# Side-chain swaps in a minibinder against a Chitinophaga DUF1795 protein

Target, a DUF1795 domain-containing protein from Chitinophaga: MKHLCLLLTTGLFVLAACQNNTKSPKTEQEAFEQAAKSPGINAGAEKFTVTTPEGWQRLDTALNDVKATFLFAPASRDGFRSNINVVTESMRGASLDEYFEKNVAVMGQYMQNFSAGTKSEKEINGGKVKILEYSHSQNGLDMDVTMAVIPKNGIAYVITVTAPKGQRAKYQQQFEEVVKSFTIS

Starting binder, 63 residues: MKKIKKKYNIFFLKMAIDALIIQANKHLYKIGGDDDPKFLELFKYFIKKFAEEMKKIEKEEKK

Folding the sequences together gives this model.
């Protein structure tokens, strides 16, 4: 909360979101504080690439010295901007299975109305990738999410597509395109 | 301050990102805009400010 309040030029939005959203203000505060401690890889080092789906907009940035990629679907009037994003963290020595299951447990602990759906595993470009379909609520919105976890050299590259409830299938092709395009330089 | 040991931070980061996306989109829609360039401009600003706050918190944690 204190850290969100320090974003005063955007913070009126963020403060309003916290207020509008707060059946669990302690949990959201913890999420923001923990996000601020995200494990880093070298700042500005672009260790991965993904393609941008046709008609989508792209933003690459750094969060705590770790590359993050945002791919935004064209505008929708459904109150959310559907997107694919790629963020990373160290697996801290965990196997892919251990990392994946620990993340699913954390999601169930912290997400409002979390519901795990299909868990699957695929081989993509010669590497094992674990995938979870899930739903949850945030900031008064119900969302469908598909998450792919790609392990490389002890680092998890986590690609998610997020859409309003009921719209998962709309972006499945673009999500698969992005995941298949993932490479490390 | 409460410590959460042996957890992975990626999920909290995605929740924070989604909150920023939701707020940027709500602001744009509220002022009558819905075009993609204006959304991206707003989100670039929000995520940059969030990234600056993350660095500030990281430095404080090292002390």
């Amino acid at each position: 909360m204190k850290h969100l309040c320090l974003l005063l030029t955007t913070g009126l939005f963020v403060l309003a979101a916290c207020q509008n959203n707060t059946k669990s203000p302690k949990t959201e505060q913890e999420a923001f504080e923990q996000a601020a401690k995200s494990p880093g890889i070298n700042a500005g080092a672009e260790k991965f690439t993904v393609t941008t789906p046709e008609g989508w907009q792209r933003l690459d940035t750094a969060l705590n010295d770790v590359k993050a990629t945002f791919l935004f679907a064209p505008a929708s009037r459904d109150g959310f901007r559907s997107n694919i994003n790629v963020v990373t963290e160290s697996m801290r020595g965990a196997s892919l299975d251990e990392y994946f299951e620990k993340n699913v447990a954390v999601m169930g602990q912290y997400m409002q109305n979390f519901s795990a759906g299909t868990k699957s595993e695929k081989e993509i470009n010669g590497g094992k990738v674990k995938i979870l379909e899930y739903s949850h609520s945030q900031n008064g919105l119900d969302m469908d999410v598909t998450m792919a976890v790609i392990p490389k050299n002890g680092i998890a590259y986590v690609i998610t597509v997020t859409a309003p409830k009921g719209q998962r299938a709309k972006y499945q092709q673009q999500f698969e395109e992005v995941v298949k395009s993932f490479t490390i330089s | 301050m409460k410590k959460i040991k042996k957890k992975y931070n990626i999920f909290f980061l995605k929740m924070a990102i989604d909150a920023l996306i939701i707020q940027a989109n709500k602001h744009l829609y509220k002022i009558g805009g819905d075009d993609d360039p204006k959304f991206l401009e707003l989100f670039k600003y929000f995520i940059k400010k969030f990234a600056e706050e993350m660095k500030k918190i990281e430095k404080e944690e090292k002390k």

The site spanned target strands and the helices and loops around them. The binder's first helix lay against target strand residues such as V87, V158 and T160, and reached the helical residues F32 and Y110. Its second helix crossed target L59, L63, F70 and F72.

All structures here were modeled, and every effect on binding is a computed estimate that no experiment has checked. Each mutant was compared with the reference, the best design up to that point, beginning with the starting binder.

## E53L

Binder E53, in the second helix, had no stable contact with the target. With E53L applied, predicted binding was maintained. Leucine found no steady partner either, which probably explains why the extra hydrophobicity brought no benefit. The starting binder remained the reference.

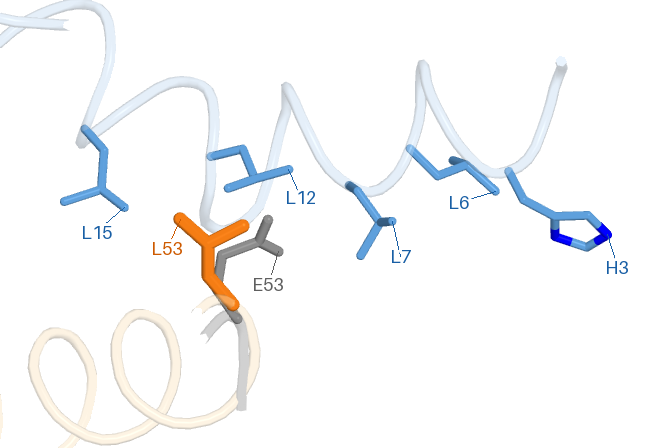
E53L near target L6, L7 and L12, with the old side chain gray, the new one orange and target residues blue. Here and below, any dashes link polar atoms that lie close in one sampled model; the text goes by what most predictions agree on, which may be fewer bonds.

## M15I

Binder M15, in the first helix, hydrogen-bonded to target Q138 through its backbone. All told, the M15I mutant was predicted to bind more strongly, and it became the reference. Isoleucine kept that bond and added packing against target E28, A31, Y110 and M111, while binder F11 lost touch with target M111. The compact, branched side chain apparently fitted between these residues better than flexible methionine.

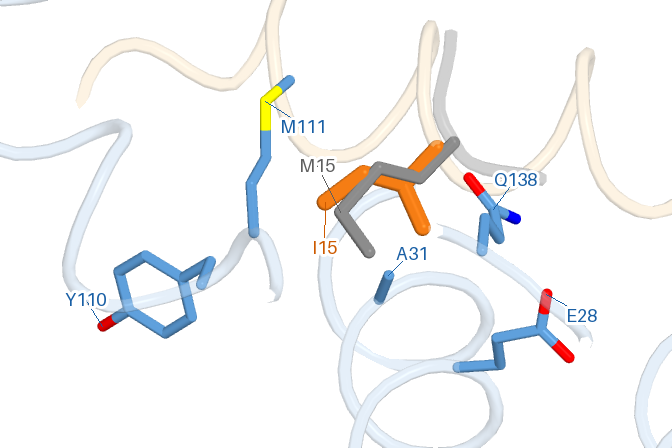
M15I with target E28, A31, Y110, M111 and Q138.

## A19H, D36Y and F39I

Binder A19, in the first helix, touched target E28. In the second helix, D36 met target Q57 and P74, hydrogen-bonded to the A75 backbone and formed a salt bridge with R81, while binder F39 rested on target F72 and R81.

Computationally, this mutant bound far less favorably than the reference and was dropped. No reliable pose emerged, so new contacts could not be read. Removing both a charge partner and an aromatic neighbor of target R81 may have contributed.

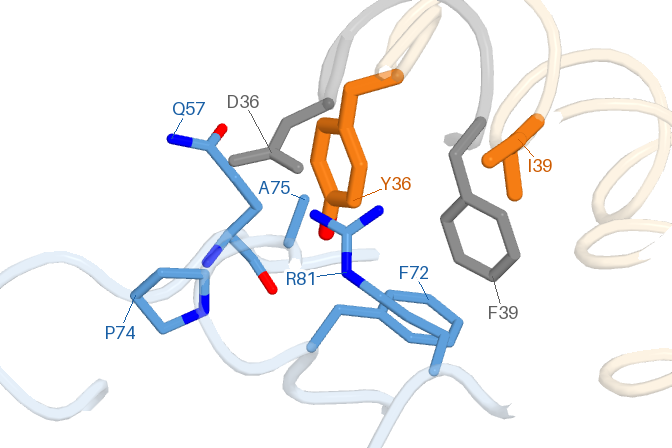
D36Y and F39I with target Q57, F72, P74, A75 and R81.

## F12M, K44M and I47T

Binder F12, in the first helix, contacted target A31, Q34, A35 and Y110. In the second, K44 lay on target L59, and I47 on target L63 and F70.

The predicted verdict on these swaps was unfavorable, and none was kept. The pose shifted. Binder M44 still met target L59, but M12 retained only target Y110 and T47 only target L63. Thinner hydrophobic packing on both helices was a plausible cause.

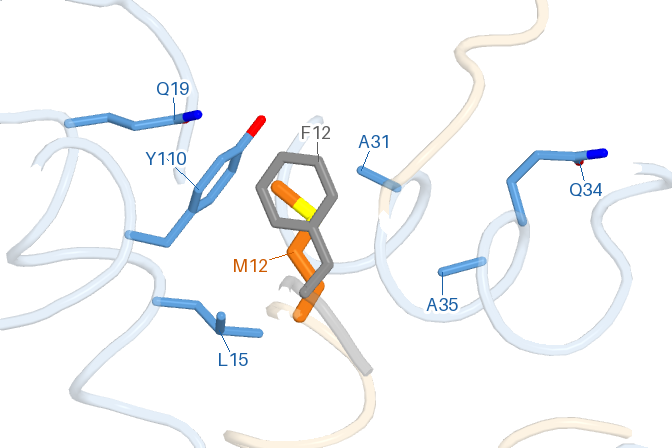
F12M with target A31, Q34, A35 and Y110.

## I15S, D18S and D36R

Binder I15 sat against target Y110 and M111, nearby D18 grazed target H136, Q138 and T162, and D36 paired with target R81. Versus the reference, this mutant was probably the weaker binder and was set aside.

In a shifted pose, binder S18 gained contact with target F80, Q138 and M143, but S15 only brushed the surface. Binder R36 hydrogen-bonded to the target G55 backbone and lacked the salt bridge. Lost packing at 15 and a positive charge near target R81 could both have hurt.

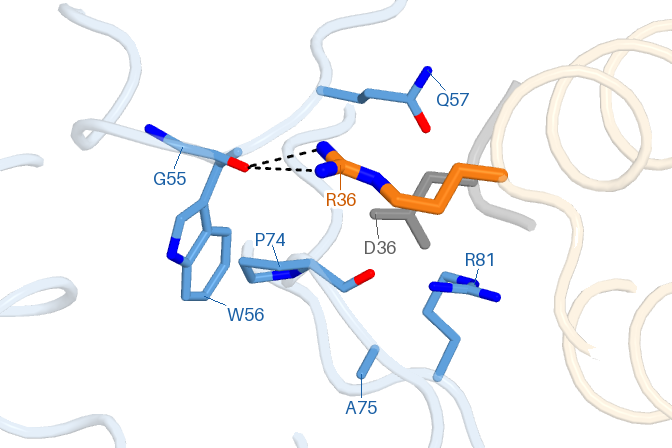
D36R with target G55, Q57, P74, A75 and R81.

## K7E, I47V and E58K

Binder K7, in the loop before the first helix, hydrogen-bonded to target Y110. Binder I47 covered target L63 and F70, and E58, late in the second helix, skimmed target A36 and N64.

The upshot was weaker predicted binding, so the reference stood. Binder E7 made a backbone hydrogen bond to target R92, and K58 remained peripheral. Binder V47 touched target T61 in place of L63 and F70, suggesting that valine was too short, although its effect was not isolated.

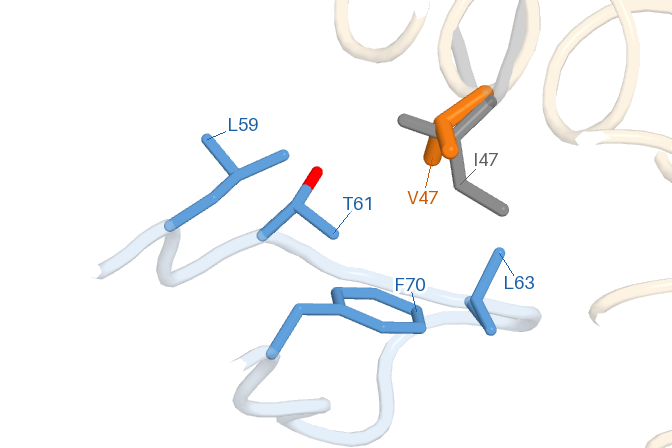
I47V with target L59, T61, L63 and F70.

## D36P, F43I and F50W

Along the binder's second helix, D36 engaged target A75 and R81, F43 covered target L59, F70 and F72, and F50 met target F32 and L63. With these swaps applied, predicted binding fell sharply, and they were discarded.

Binder P36 lost the polar bonds, I43 no longer reached target F70, and W50 merely grazed target L63. Binder N25 also lost its hydrogen bond to target R81. The helix seemed to have loosened at several points together.

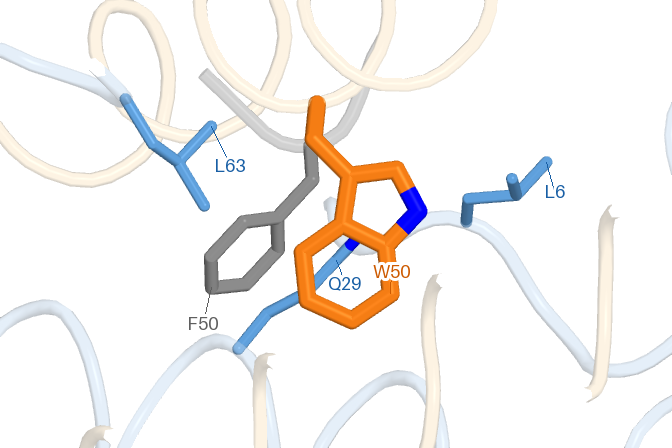
F50W with target L6, Q29 and L63, the old binder overlaid on the new pose.

## L13A

Binder L13, in the first helix, nestled against target L63 and V87. Overall, the L13A mutant was predicted to bind more weakly and was not kept. Alanine touched target I41 but neither former partner. A methyl group was probably too small to fill this hydrophobic space.

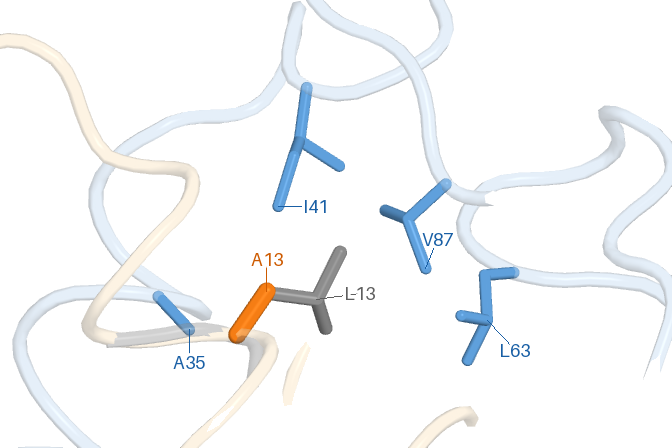
L13A with target A35, I41, L63 and V87.

## K6D

Binder K6, in the opening loop, leaned on target R92. In the model, K6D bound comparably to the reference, which stayed unchanged. Aspartate only brushed target R92 and K102. It formed no salt bridge, which may be why a negative charge near these basic residues gained nothing.

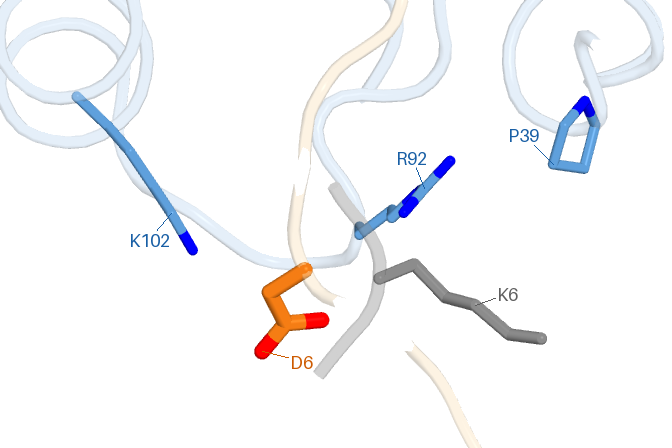
K6D with target P39, R92 and K102.

## F11Y, F12V and I47L

Binder F11, in the first helix, lay on target V106, M107 and Y110. Binder F12 bridged target A31, Q34, A35 and Y110, and I47 met target L63 and F70.

For this combination the computed verdict was unfavorable, and it went no further. The pose moved. Binder Y11 kept the same partners, but V12 scarcely reached target Y110, and L47 exchanged target F70 for T61. The losses at 12 and 47 were the likelier causes.

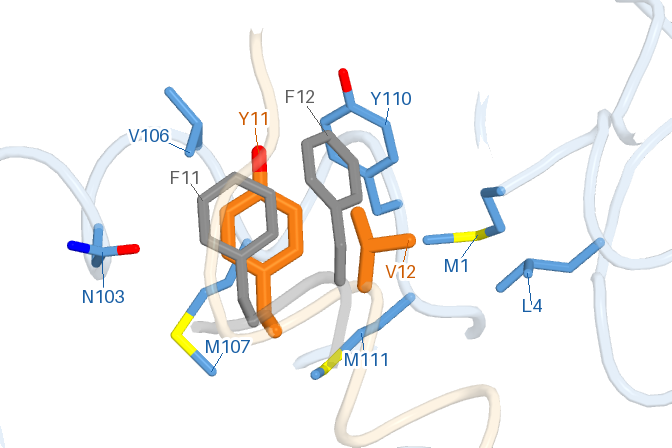
F11Y and F12V with target N103, V106, M107, Y110 and M111.

## M54Y

Binder M54, in the second helix, contacted target A36, L63 and N64. Against the reference, M54Y was probably the weaker binder and was left behind. Tyrosine gained packing and a backbone hydrogen bond at target A35 and kept A36 and N64, but lost L63. Flexible methionine may have suited this space better than a rigid ring, even one offering a hydrogen bond.

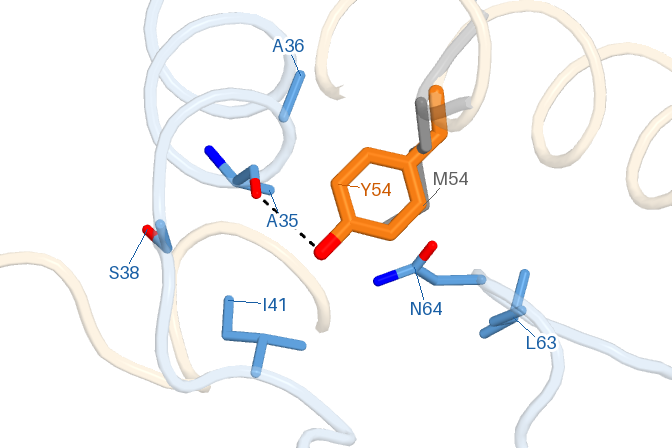
M54Y with target A35, A36, L63 and N64.

## K6R, I10E and F39H

Binder K6 touched target R92, and F39 touched target F72 and R81. Binder I10, at the start of the first helix, sat on target V87, T88, E89 and V158, with a backbone hydrogen bond to E89.

The result was much weaker predicted binding, and the mutant was dropped. In the altered pose, binder E10 left its strand partners for a salt bridge with target R92, which R6 only grazed. Binder H39 had no lasting contact. The new ion pair apparently could not make up for the lost hydrophobic packing.

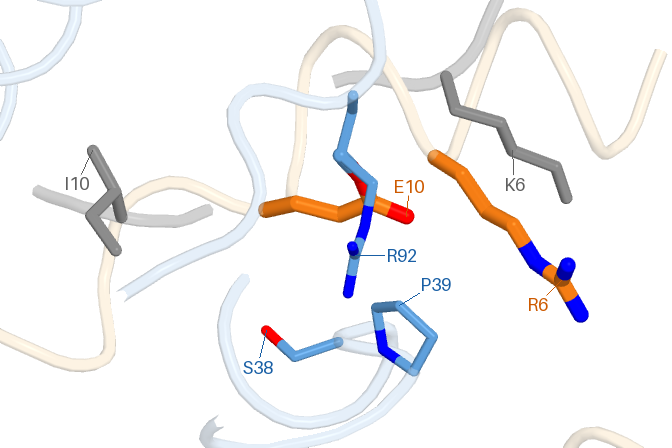
I10E and K6R with target S38, P39 and R92, the old binder overlaid on the new pose.

## A19Y, F39I and F46Y

Binder A19 touched target E28, F39 rested on target F72 and R81, and F46, in the second helix, had no consistent partner. With these swaps, binding was presumably reduced, so the reference was retained.

Binder Y19 reached target F32, Y46 remained unengaged, and I39 kept target R81 but lost F72. Binder Y8 also slipped from target E89. Losing the ring-to-ring contact with target F72 may have mattered.

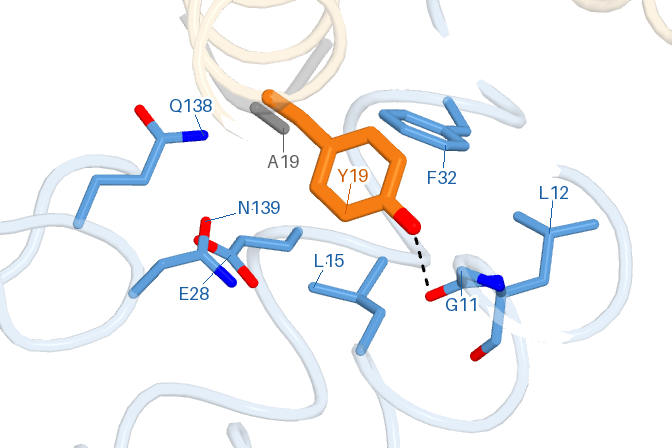
A19Y with target E28, F32, Q138 and N139.

## F11V

Binder F11 contacted target V106, M107 and Y110. All told, F11V was predicted to bind no differently and was not adopted. Valine kept target V106 and M107 and traded Y110 for N103, while binder F12 picked up target V106. This redistribution may have made the ring at 11 dispensable.

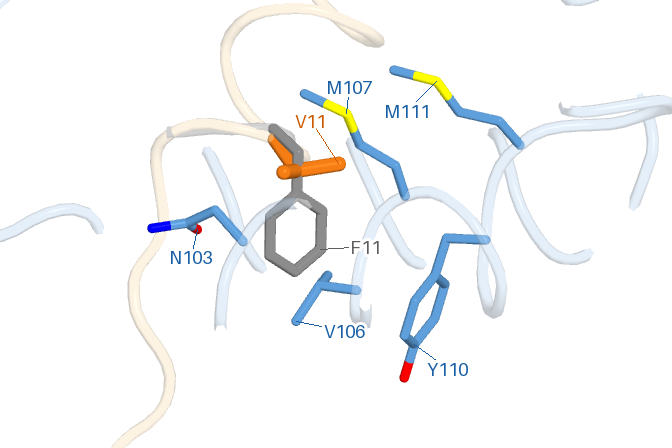
F11V with target N103, V106, M107, Y110 and M111.

## F12L, K44S and E58K

Binder F12 met target A31, Q34, A35 and Y110, K44 lay on target L59, and E58 skimmed target A36 and N64. Computationally, this mutant bound more favorably than the reference and replaced it.

Binder L12 held target A31, Q34 and Y110, more than methionine or valine had. Binder S44 still touched target L59, and K58 hydrogen-bonded to the target S38 backbone. Binder L13 exchanged target L63 for I41. Preserved packing plus a new polar contact might explain the gain, but no swap was isolated, and E58K had also appeared in a mutant predicted to be weaker.

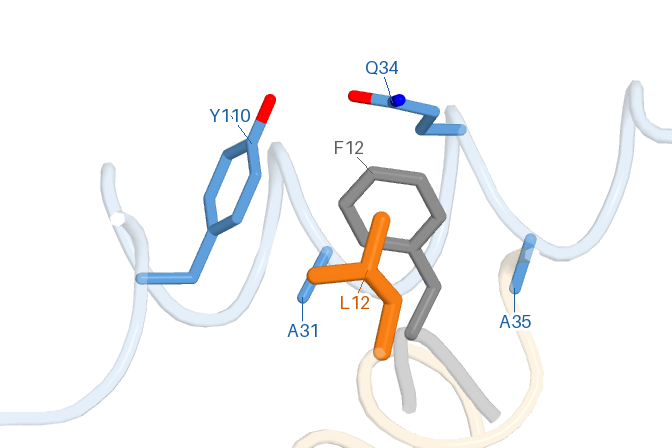
F12L with target A31, Q34, A35 and Y110.

## K56R

Binder K56, in the second helix, made no persistent target contact. The predicted verdict on K56R was neutral, and lysine stayed. Arginine was equally unengaged, as might be expected for a like-charged swap away from the interface.

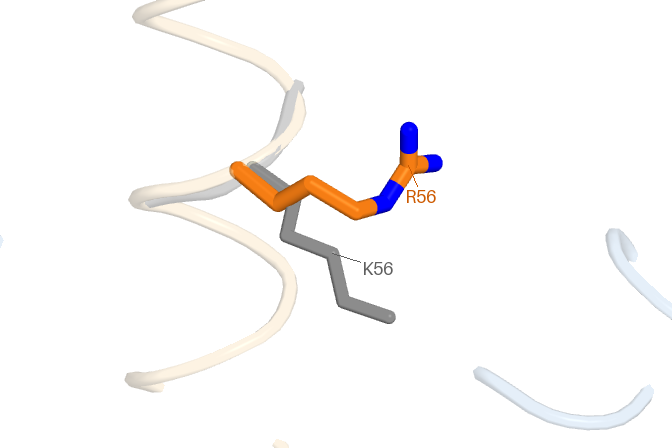
K56R, with no target residue close enough to draw.

## Y8G, A19E and A51N

Binder Y8, in the opening loop, lay among target E89, M91, Y99 and K102 and hydrogen-bonded to the M91 backbone. Binder A19 touched target E28, and A51, in the second helix, grazed target A62 and L63.

Versus the reference, this mutant was probably the weaker binder and was not kept. Binder E19 hydrogen-bonded to target Q138 and N139, and N51 to the backbones of target A62 and N64, but G8 barely reached the surface. Removing the tyrosine and making the loop more flexible may have contributed.

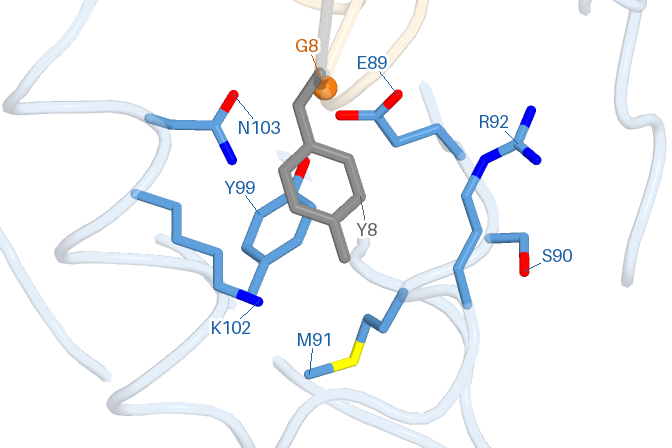
Y8G with target E89, M91, Y99, K102 and N103.

## A51N

Binder A51 only lightly touched target A62 and L63. On its own, A51N came out weaker in the prediction, and alanine was retained. Asparagine again hydrogen-bonded to the target A62 and N64 backbones, but the pose shifted, and distant binder K7 and Y8 lost their bonds to target R92 and M91. The larger side chain may have pushed the binder out of place, so the preceding mutant's loss could not be assigned to Y8G alone.

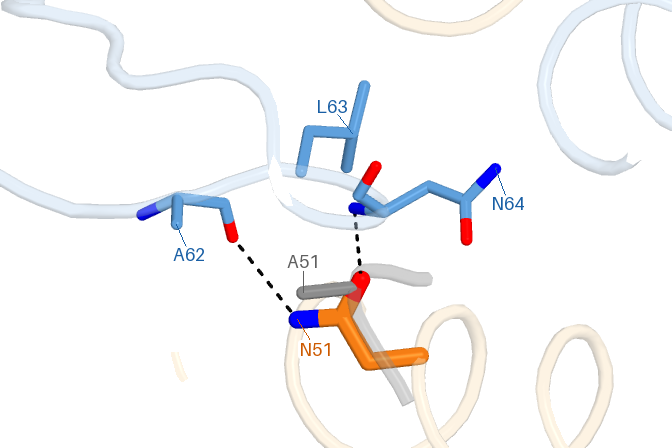
A51N with target A62, L63 and N64.

## The final design and what this target favors

The best design carried F12L, M15I, K44S and E58K. It was predicted to bind better than the start, with a confidently modeled interface.

Final binder: MKKIKKKYNIFLLKIAIDALIIQANKHLYKIGGDDDPKFLELFSYFIKKFAEEMKKIKKEEKK

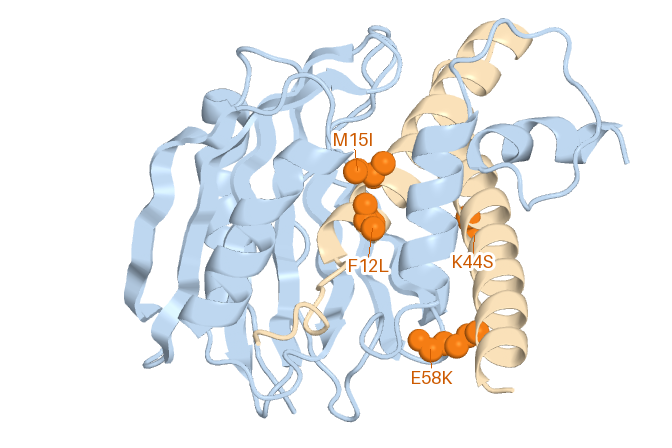
The final complex, target pale blue and binder pale orange, with side chains changed from the start shown as orange spheres.

On the binder's first helix, the predictions favor well-fitted aliphatic side chains: I10 on target V87 and V158, L12 and I15 against target A31 and Y110, and L13 on target I41 and V87. Single swaps supported isoleucine at 15 and leucine over alanine at 13, while 11 accepted valine or phenylalanine. Binder Y8, bonded to the target M91 backbone, and K14, bonded to target N85 and T160, also lay in the modeled interface, though neither was tested alone.

On the second helix, they favor an acidic residue at 36 beside target R81, phenylalanines at 39 and 43 on target F72, isoleucine at 47 reaching target F70, and phenylalanine at 50 on target F32 and L63. That evidence came from combined swaps and is less certain. Single swaps favored alanine over asparagine at 51 and methionine over tyrosine at 54, while the changes tried at 6, 53 and 56 made little difference.

The predictions argue against stripping down the hydrophobic contacts, placing a charge at 10, or adding hydrogen bonds at the expense of existing packing or the overall pose.